Binder edits and their predicted effects against Replication protein P

The target was Replication protein P, or possibly one domain of it: MPTSTAWHDDYAQEMRQLTKELVRLFGEWQLNFGNKAKAEDYPTQKAILWAKVIMHLQPTAKQWQQAKQRSILEEWPPSSARDLLALADTNGKSYPNSRQAYLDAAQRKYVHAVVYETARRVGFSDMRSKAEAITYPCWQQIYPKVCQEHNNGATFVLPQSRQIAHKHIPMSSDSPMAATVDTFLREFGRQSM

The starting design was a 63-residue minibinder: SFMDFLKILEGSAPELLKIFNKLFKKSLEESKKDPGKTKENLDKFFDDFSKEFDKVWEEGAKQ

Structure prediction before any mutation:
Amino acid sequence: MPTSTAWHDDYAQEMRQLTKELVRLFGEWQLNFGNKAKAEDYPTQKAILWAKVIMHLQPTAKQWQQAKQRSILEEWPPSSARDLLALADTNGKSYPNSRQAYLDAAQRKYVHAVVYETARRVGFSDMRSKAEAITYPCWQQIYPKVCQEHNNGATFVLPQSRQIAHKHIPMSSDSPMAATVDTFLREFGRQSM
Amino acid sequence: SFMDFLKILEGSAPELLKIFNKLFKKSLEESKKDPGKTKENLDKFFDDFSKEFDKVWEEGAKQ
């Protein structure tokens, strides 16, 4: 038998607060997106259901705030809680498959900057000329580290042509998105501490 | 249990939808009359809805 104290535990209070935040966010979408976000599309039951999904996915507070802030900058409102959270730094969960990225890189096909940077560290010439038995083990050690660096805020370029990868690519990035996140994290971190 | 509460909220969803629609429609109508107050009207809508939602939440917690 649950008690009134159990009813007010941290999980229940987070669900209550998150549901209210979603109702507010849905209202903001209706204002921001006009006919793309009609009132009929946002019943309170949707807020409850999305809150359950978000509690299951366990985003950090920083990811949650970032997702909300970025959502109003989209052309369309997110269609699901997962699509909403994907607006936060999703690079760690959305990097290309390592095996497919390796095969693409061997053909100089770089679908993501992390693929290009990994190929640079392995060696572009080696990727094209040496046997897979030599280069793929090296790729397997490097690719997760490059993806982790990118997930932690590093910015890698994906040049269109003959650019040689820099030896000293800065871990911090000057990209507009990285600068925006940096400012937000600085203010949020102080308030959370 | 919190799972029992979620079942009660799901059963209350039609009533909550009616409250939402009434309050939000009022907010939109007032915003059409004075677009400069749209943010203020949204804030009031949220406050009014939050109070009604809290009533349902607290009633569910007693059951």

All structures and effects on binding described here were computed, and none was tested experimentally.

Step 1 was E10K+D54K, which reversed a negative charge on each of the binder's two helices. The starting design had no reliable placement on the target, so neither old residue had contacts to assign. The pair was disfavored by the calculation, and the start remained the template, meaning the best design so far and the basis for the next edit. The variant was also placed uncertainly, so contacts could not explain the result or separate the two edits.

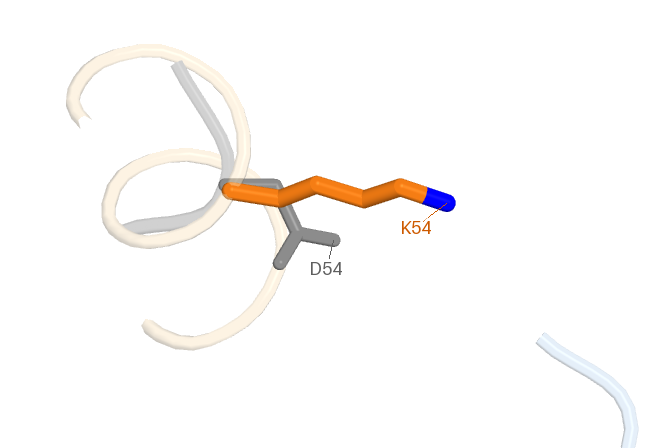
Binder edit D54K, with the old binder laid onto the new pose, the old side chain gray and the new one orange; target residues, blue in close-ups, are too distant to appear here. Throughout, dashed lines are the polar contacts of just the one model drawn; a bond that most other predictions lack is treated as absent in the text.

Step 2, F53A, cut an aromatic side chain on helix 2, with no known partners, down to a methyl group. It was predicted to be damaging and was dropped. No trustworthy pose emerged, though the loss of so much hydrophobic surface was a plausible cause.

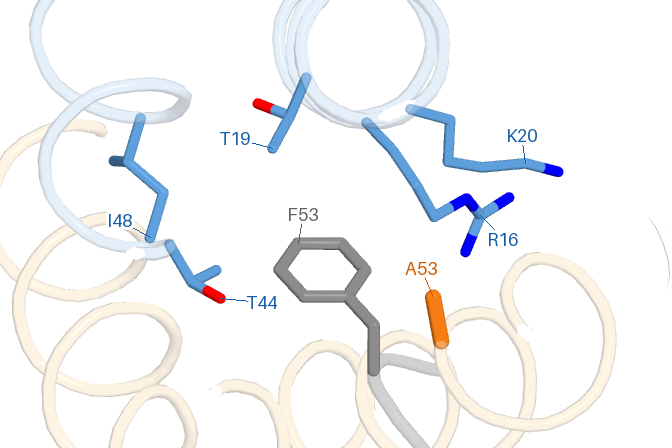
Binder edit F53A with target residues R16, T19, K20, T44 and I48.

In step 3, L42P replaced a helix 2 leucine whose contacts were likewise undefined. The calculation disfavored it, leaving the template unchanged. The placement stayed uncertain. Proline lacks the backbone NH needed for helical hydrogen bonding, so it may have distorted the helix.

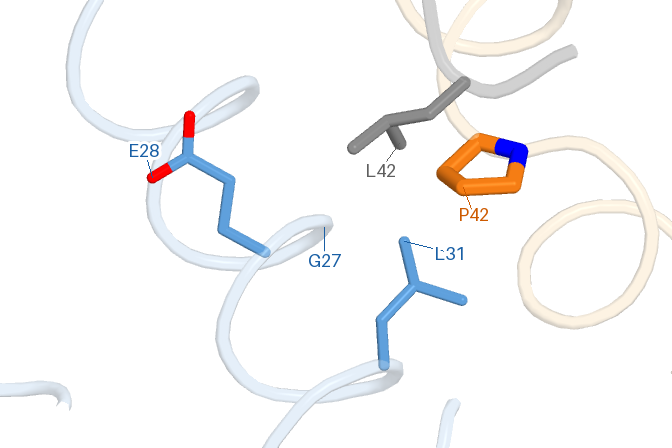
Binder edit L42P with target residues G27, E28 and L31.

Step 4, F20Q, exchanged a helix 1 phenylalanine, again without assignable contacts, for a polar amide. This was strongly favored by the calculation and became the template. The binder now had a definite pose, in which its Q20 rested against target V23 and hydrogen bonded to the backbone of target Y42 and T44, as well as to the T44 side chain. Glutamine can both donate and accept hydrogen bonds, so it probably anchored the binder by satisfying polar groups around this target loop that a phenyl ring could not.

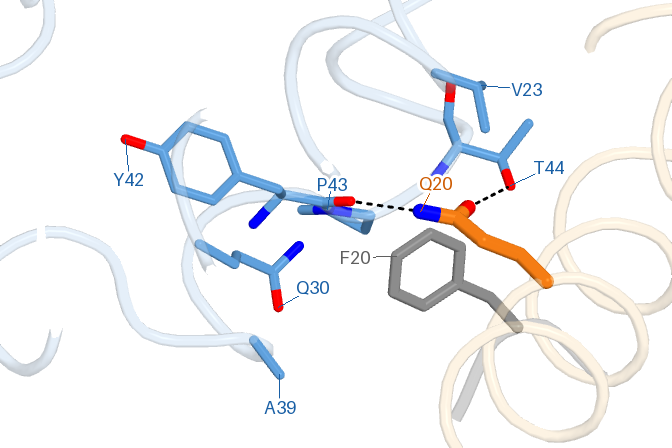
Binder edit F20Q with target residues V23, Q30, A39, Y42, P43 and T44.

Step 5 combined Q20E+L42V. In the template, binder Q20 held those hydrogen bonds, while binder L42 lay against target G27, E28 and L31. The pair was predicted to be severely damaging and was not kept. The binder could no longer be placed reliably. Charged glutamate cannot donate a hydrogen bond as glutamine does, and valine is shorter than leucine and less comfortable in a helix, so either edit could have been responsible.

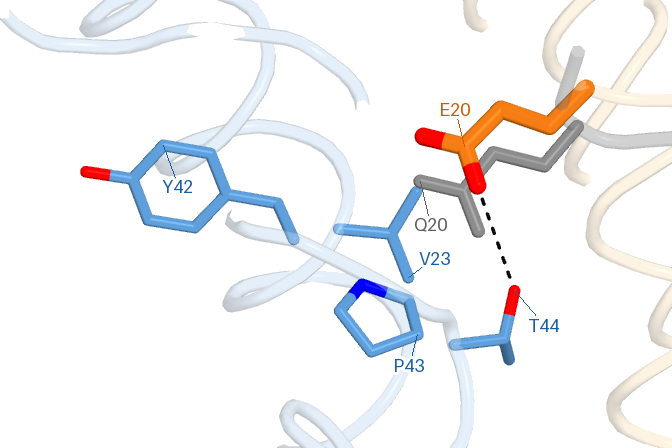
Binder edit Q20E with target residues V23, Y42, P43 and T44.

Step 6, F24Y+F46W, enlarged two binder aromatics. F24 on helix 1 had touched target G27 and Q30, and F46 on helix 2 had touched target K20 and R24. The calculation strongly disfavored the combination, so the template stood. Both new rings kept the old partners, and Y24 also reached target L31. Binder S50 gained a hydrogen bond to target K20, while binder T38 lost contact with L31. Extra bulk may have disturbed the fit, but these small shifts did not clearly explain so large a drop.

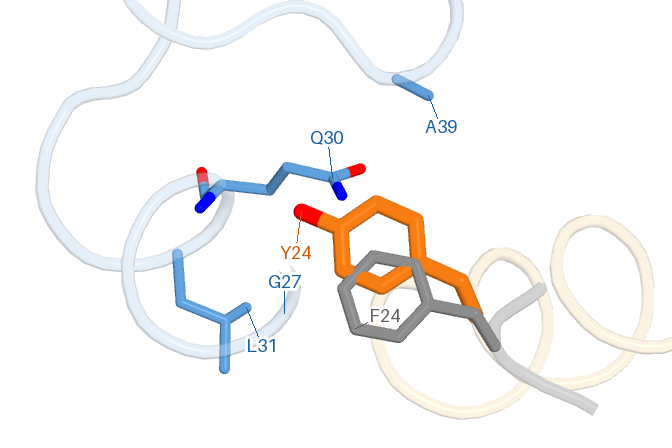
Binder edit F24Y with target residues G27, Q30, L31 and A39.

Step 7 was D43M, at a helix 2 aspartate that formed a salt bridge with target R24. It was predicted to be highly damaging and was set aside. Methionine only grazed R24, and binder T38 came away from target L31, although binder W57 picked up target M15. The likely cost was leaving the arginine without its negative partner.

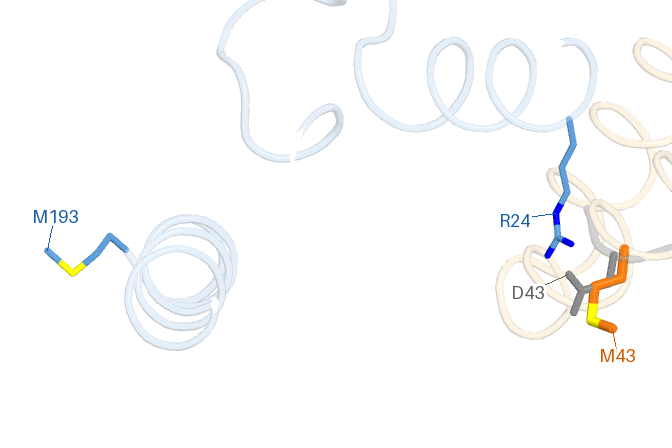
Binder edit D43M with target residues R24 and M193.

Step 8 introduced S1Y+Q20Y. Binder S1, at the N-terminus, had no consistent contact, whereas Q20 bonded to target Y42 and T44. This pair was heavily disfavored by the calculation and was discarded. Y1 merely brushed target D9. Y20 stayed against target V23 but traded the loop hydrogen bonds for one to target Q30. The backbone bond between binder L17 and target T44 also disappeared, while binder S50 gained a bond to target K20. A loosened hold on the loop seemed the likeliest cause, though the edits were not tested separately.

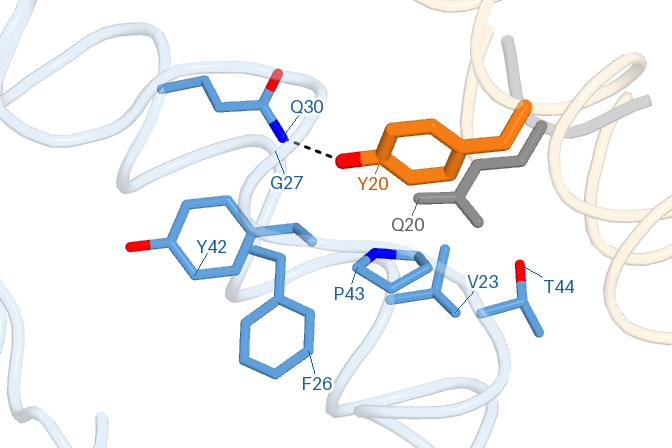
Binder edit Q20Y with target residues including V23, Q30, Y42 and T44.

Step 9, Q20K, changed only the glutamine that met target V23, Y42 and T44. The predicted damage was large, and Q20 stayed. Lysine retained a hydrogen bond to the Y42 backbone but lost the V23 packing and the bonds to T44. Its ammonium group can only donate, which suggested that a long polar side chain was insufficient without the amide's dual character.

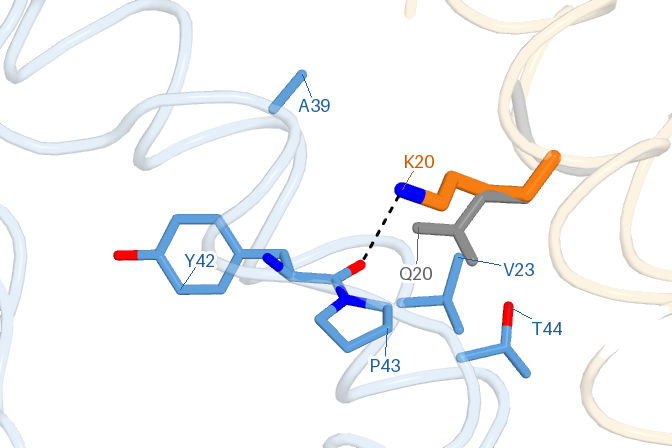
Binder edit Q20K with target residues V23, A39, Y42, P43 and T44.

In step 10, S50Q lengthened a small helix 2 residue that sat against target K20. The calculation came out strongly against it, and serine was retained. With no dependable pose for the variant, there were no new contacts to inspect. One possibility was that the helix lay too close to the target here to accommodate glutamine.

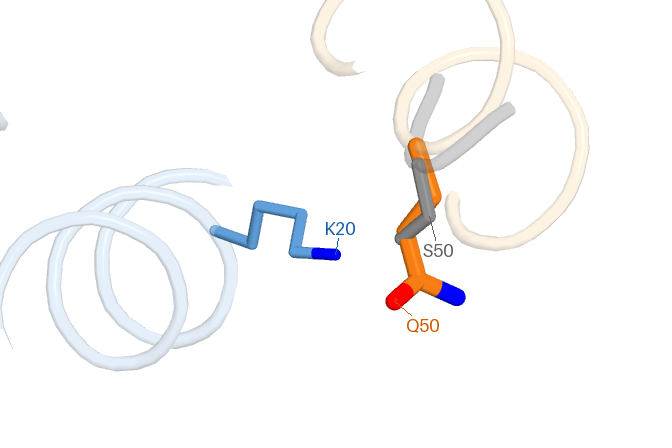
Binder edit S50Q with target residue K20.

Step 11, L42I, swapped the leucine lying on target G27, E28 and L31 for its isomer. It was predicted to be very damaging and was not carried forward. Isoleucine touched only L31, and binder T38 lost its own contact with that residue, while binder W57 gained one with target W7. Glycine leaves a shallow hollow on a helix surface, and leucine, which branches farther from the backbone, probably filled the space over G27 better.

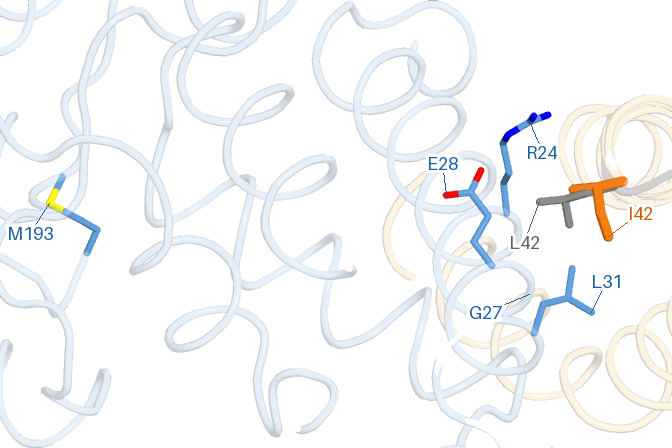
Binder edit L42I with target residues R24, G27, E28, L31 and M193.

Step 12 made two helix 1 edits, L9F+Q20I. Binder L9 had leaned on target I48, and Q20 had engaged target V23, Y42 and T44. The calculation disfavored this by a wide margin, so neither edit was kept. F9 still met I48, but I20 made only a glancing contact with T44. Binder F2 and F24 gained packing with target M15 and L31, respectively. Against that, binder F5 left target A12, binder E10 lost its salt bridge to target K52, and binder L17 lost its backbone bond to T44. Isoleucine's inability to make side-chain hydrogen bonds fitted the pattern at position 20, although F9 may have contributed.

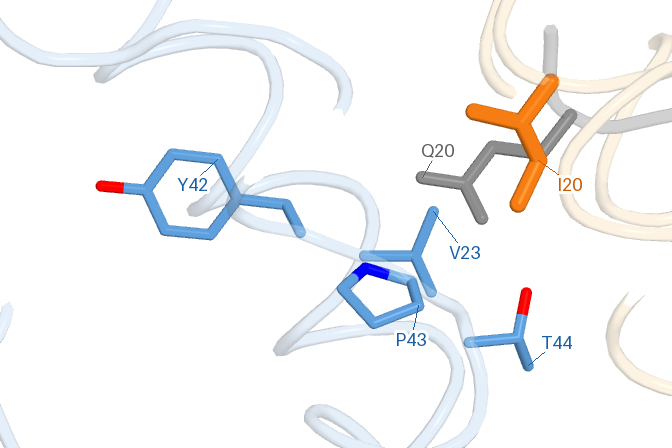
Binder edit Q20I with target residues V23, Y42, P43 and T44.

Step 13, L42K, put a charge in place of the leucine covering target G27, E28 and L31. It was predicted to be severely damaging, and the template was unchanged. Lysine found no consistent partner and the binder shifted. Its F5, L17 and T38 lost contacts with target A12, T44 and L31, respectively, though its S50 gained a hydrogen bond to target K20. Together with the proline and isoleucine results, this suggested that the site needed both leucine's shape and its hydrophobicity.

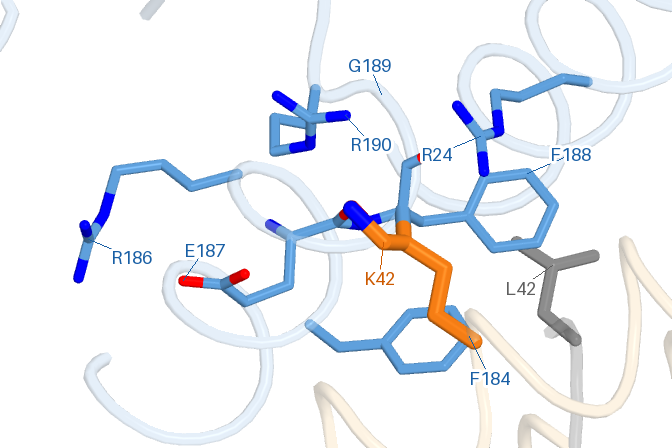
Binder edit L42K with target residues including R24, F184, R186, E187 and F188.

Step 14 was D4K+L17N, both on helix 1. Binder D4 had no lasting target contact, while L17 touched target P43 and made a backbone hydrogen bond to T44. The pair was predicted to be advantageous, and both edits entered the template. K4 likewise had no regular partner. N17 preserved the leucine's contacts and added a hydrogen bond to the T44 backbone. That extra link was a plausible reason for the gain, but an effect of the charge reversal at position 4 could not be excluded.

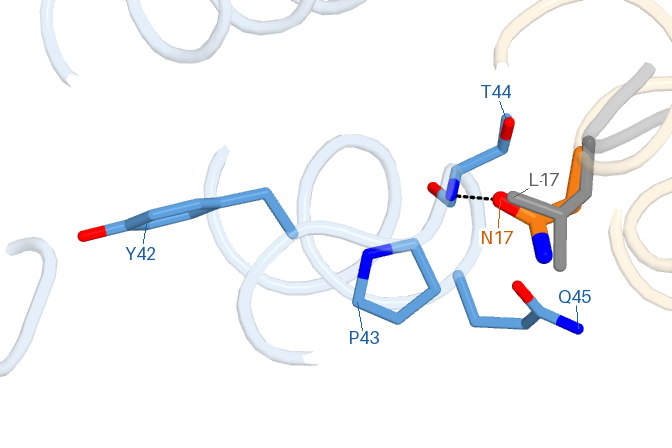
Binder edit L17N with target residues Y42, P43, T44 and Q45.

Step 15, F46S, removed the helix 2 ring that lay against target K20 and R24. The calculation favored the edit, and it was kept. Serine touched only R24, so no added contact accounted for the improvement. A small polar residue may have suited these charged neighbors better than a bulky ring. That would agree with the tryptophan result in step 6, although F24Y was also present there.

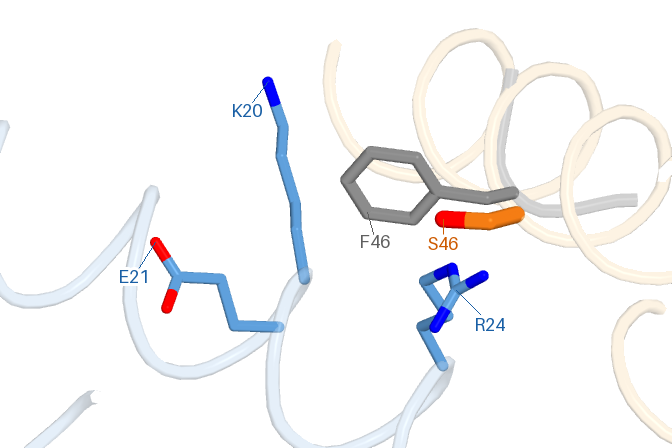
Binder edit F46S with target residues K20, E21 and R24.

The best design overall carried D4K+L17N+F20Q+F46S. It was strongly favored over the start by the calculation and had a confidently predicted interface.

Its sequence was: SFMKFLKILEGSAPELNKIQNKLFKKSLEESKKDPGKTKENLDKFSDDFSKEFDKVWEEGAKQ

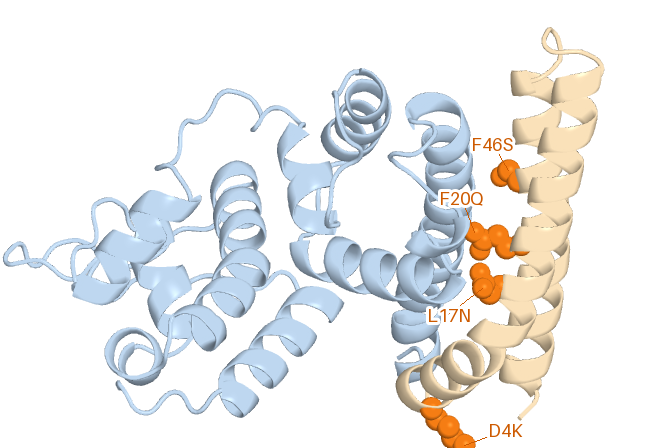
The whole final complex, with the target pale blue, the binder pale orange and the side chains that differ from the start shown as orange spheres.

For a binder to this target, the predictions favored amides facing the target's Y42 to T44 stretch. Glutamine at binder position 20 had the clearest support, and asparagine at 17 was favored as part of a pair. On helix 2, they favored leucine at 42 over target G27, E28 and L31, aspartate at 43 opposite target R24, and small serines at 46 and 50 beside target R24 and K20.

The final model also rested on contacts that were less directly tested, or not tested at all. Binder F2, F53 and W57 lined the target helix from H8 to K20, binder F45 and F49 covered target V23, and binder F24 and L9 met target L31 and I48, respectively. Acidic binder residues paired with the target's basic ones: E10 with K52, D54 with R16 and K20, and E58 with R16.

The predictions argued against replacing the amide at binder position 20 with an aromatic, aliphatic or charged group, and against proline, beta branching or lysine at 42. They also disfavored variants that added bulk at 46 or 50, stripped the ring from 53, or removed acidic residues facing the target's arginines and lysines.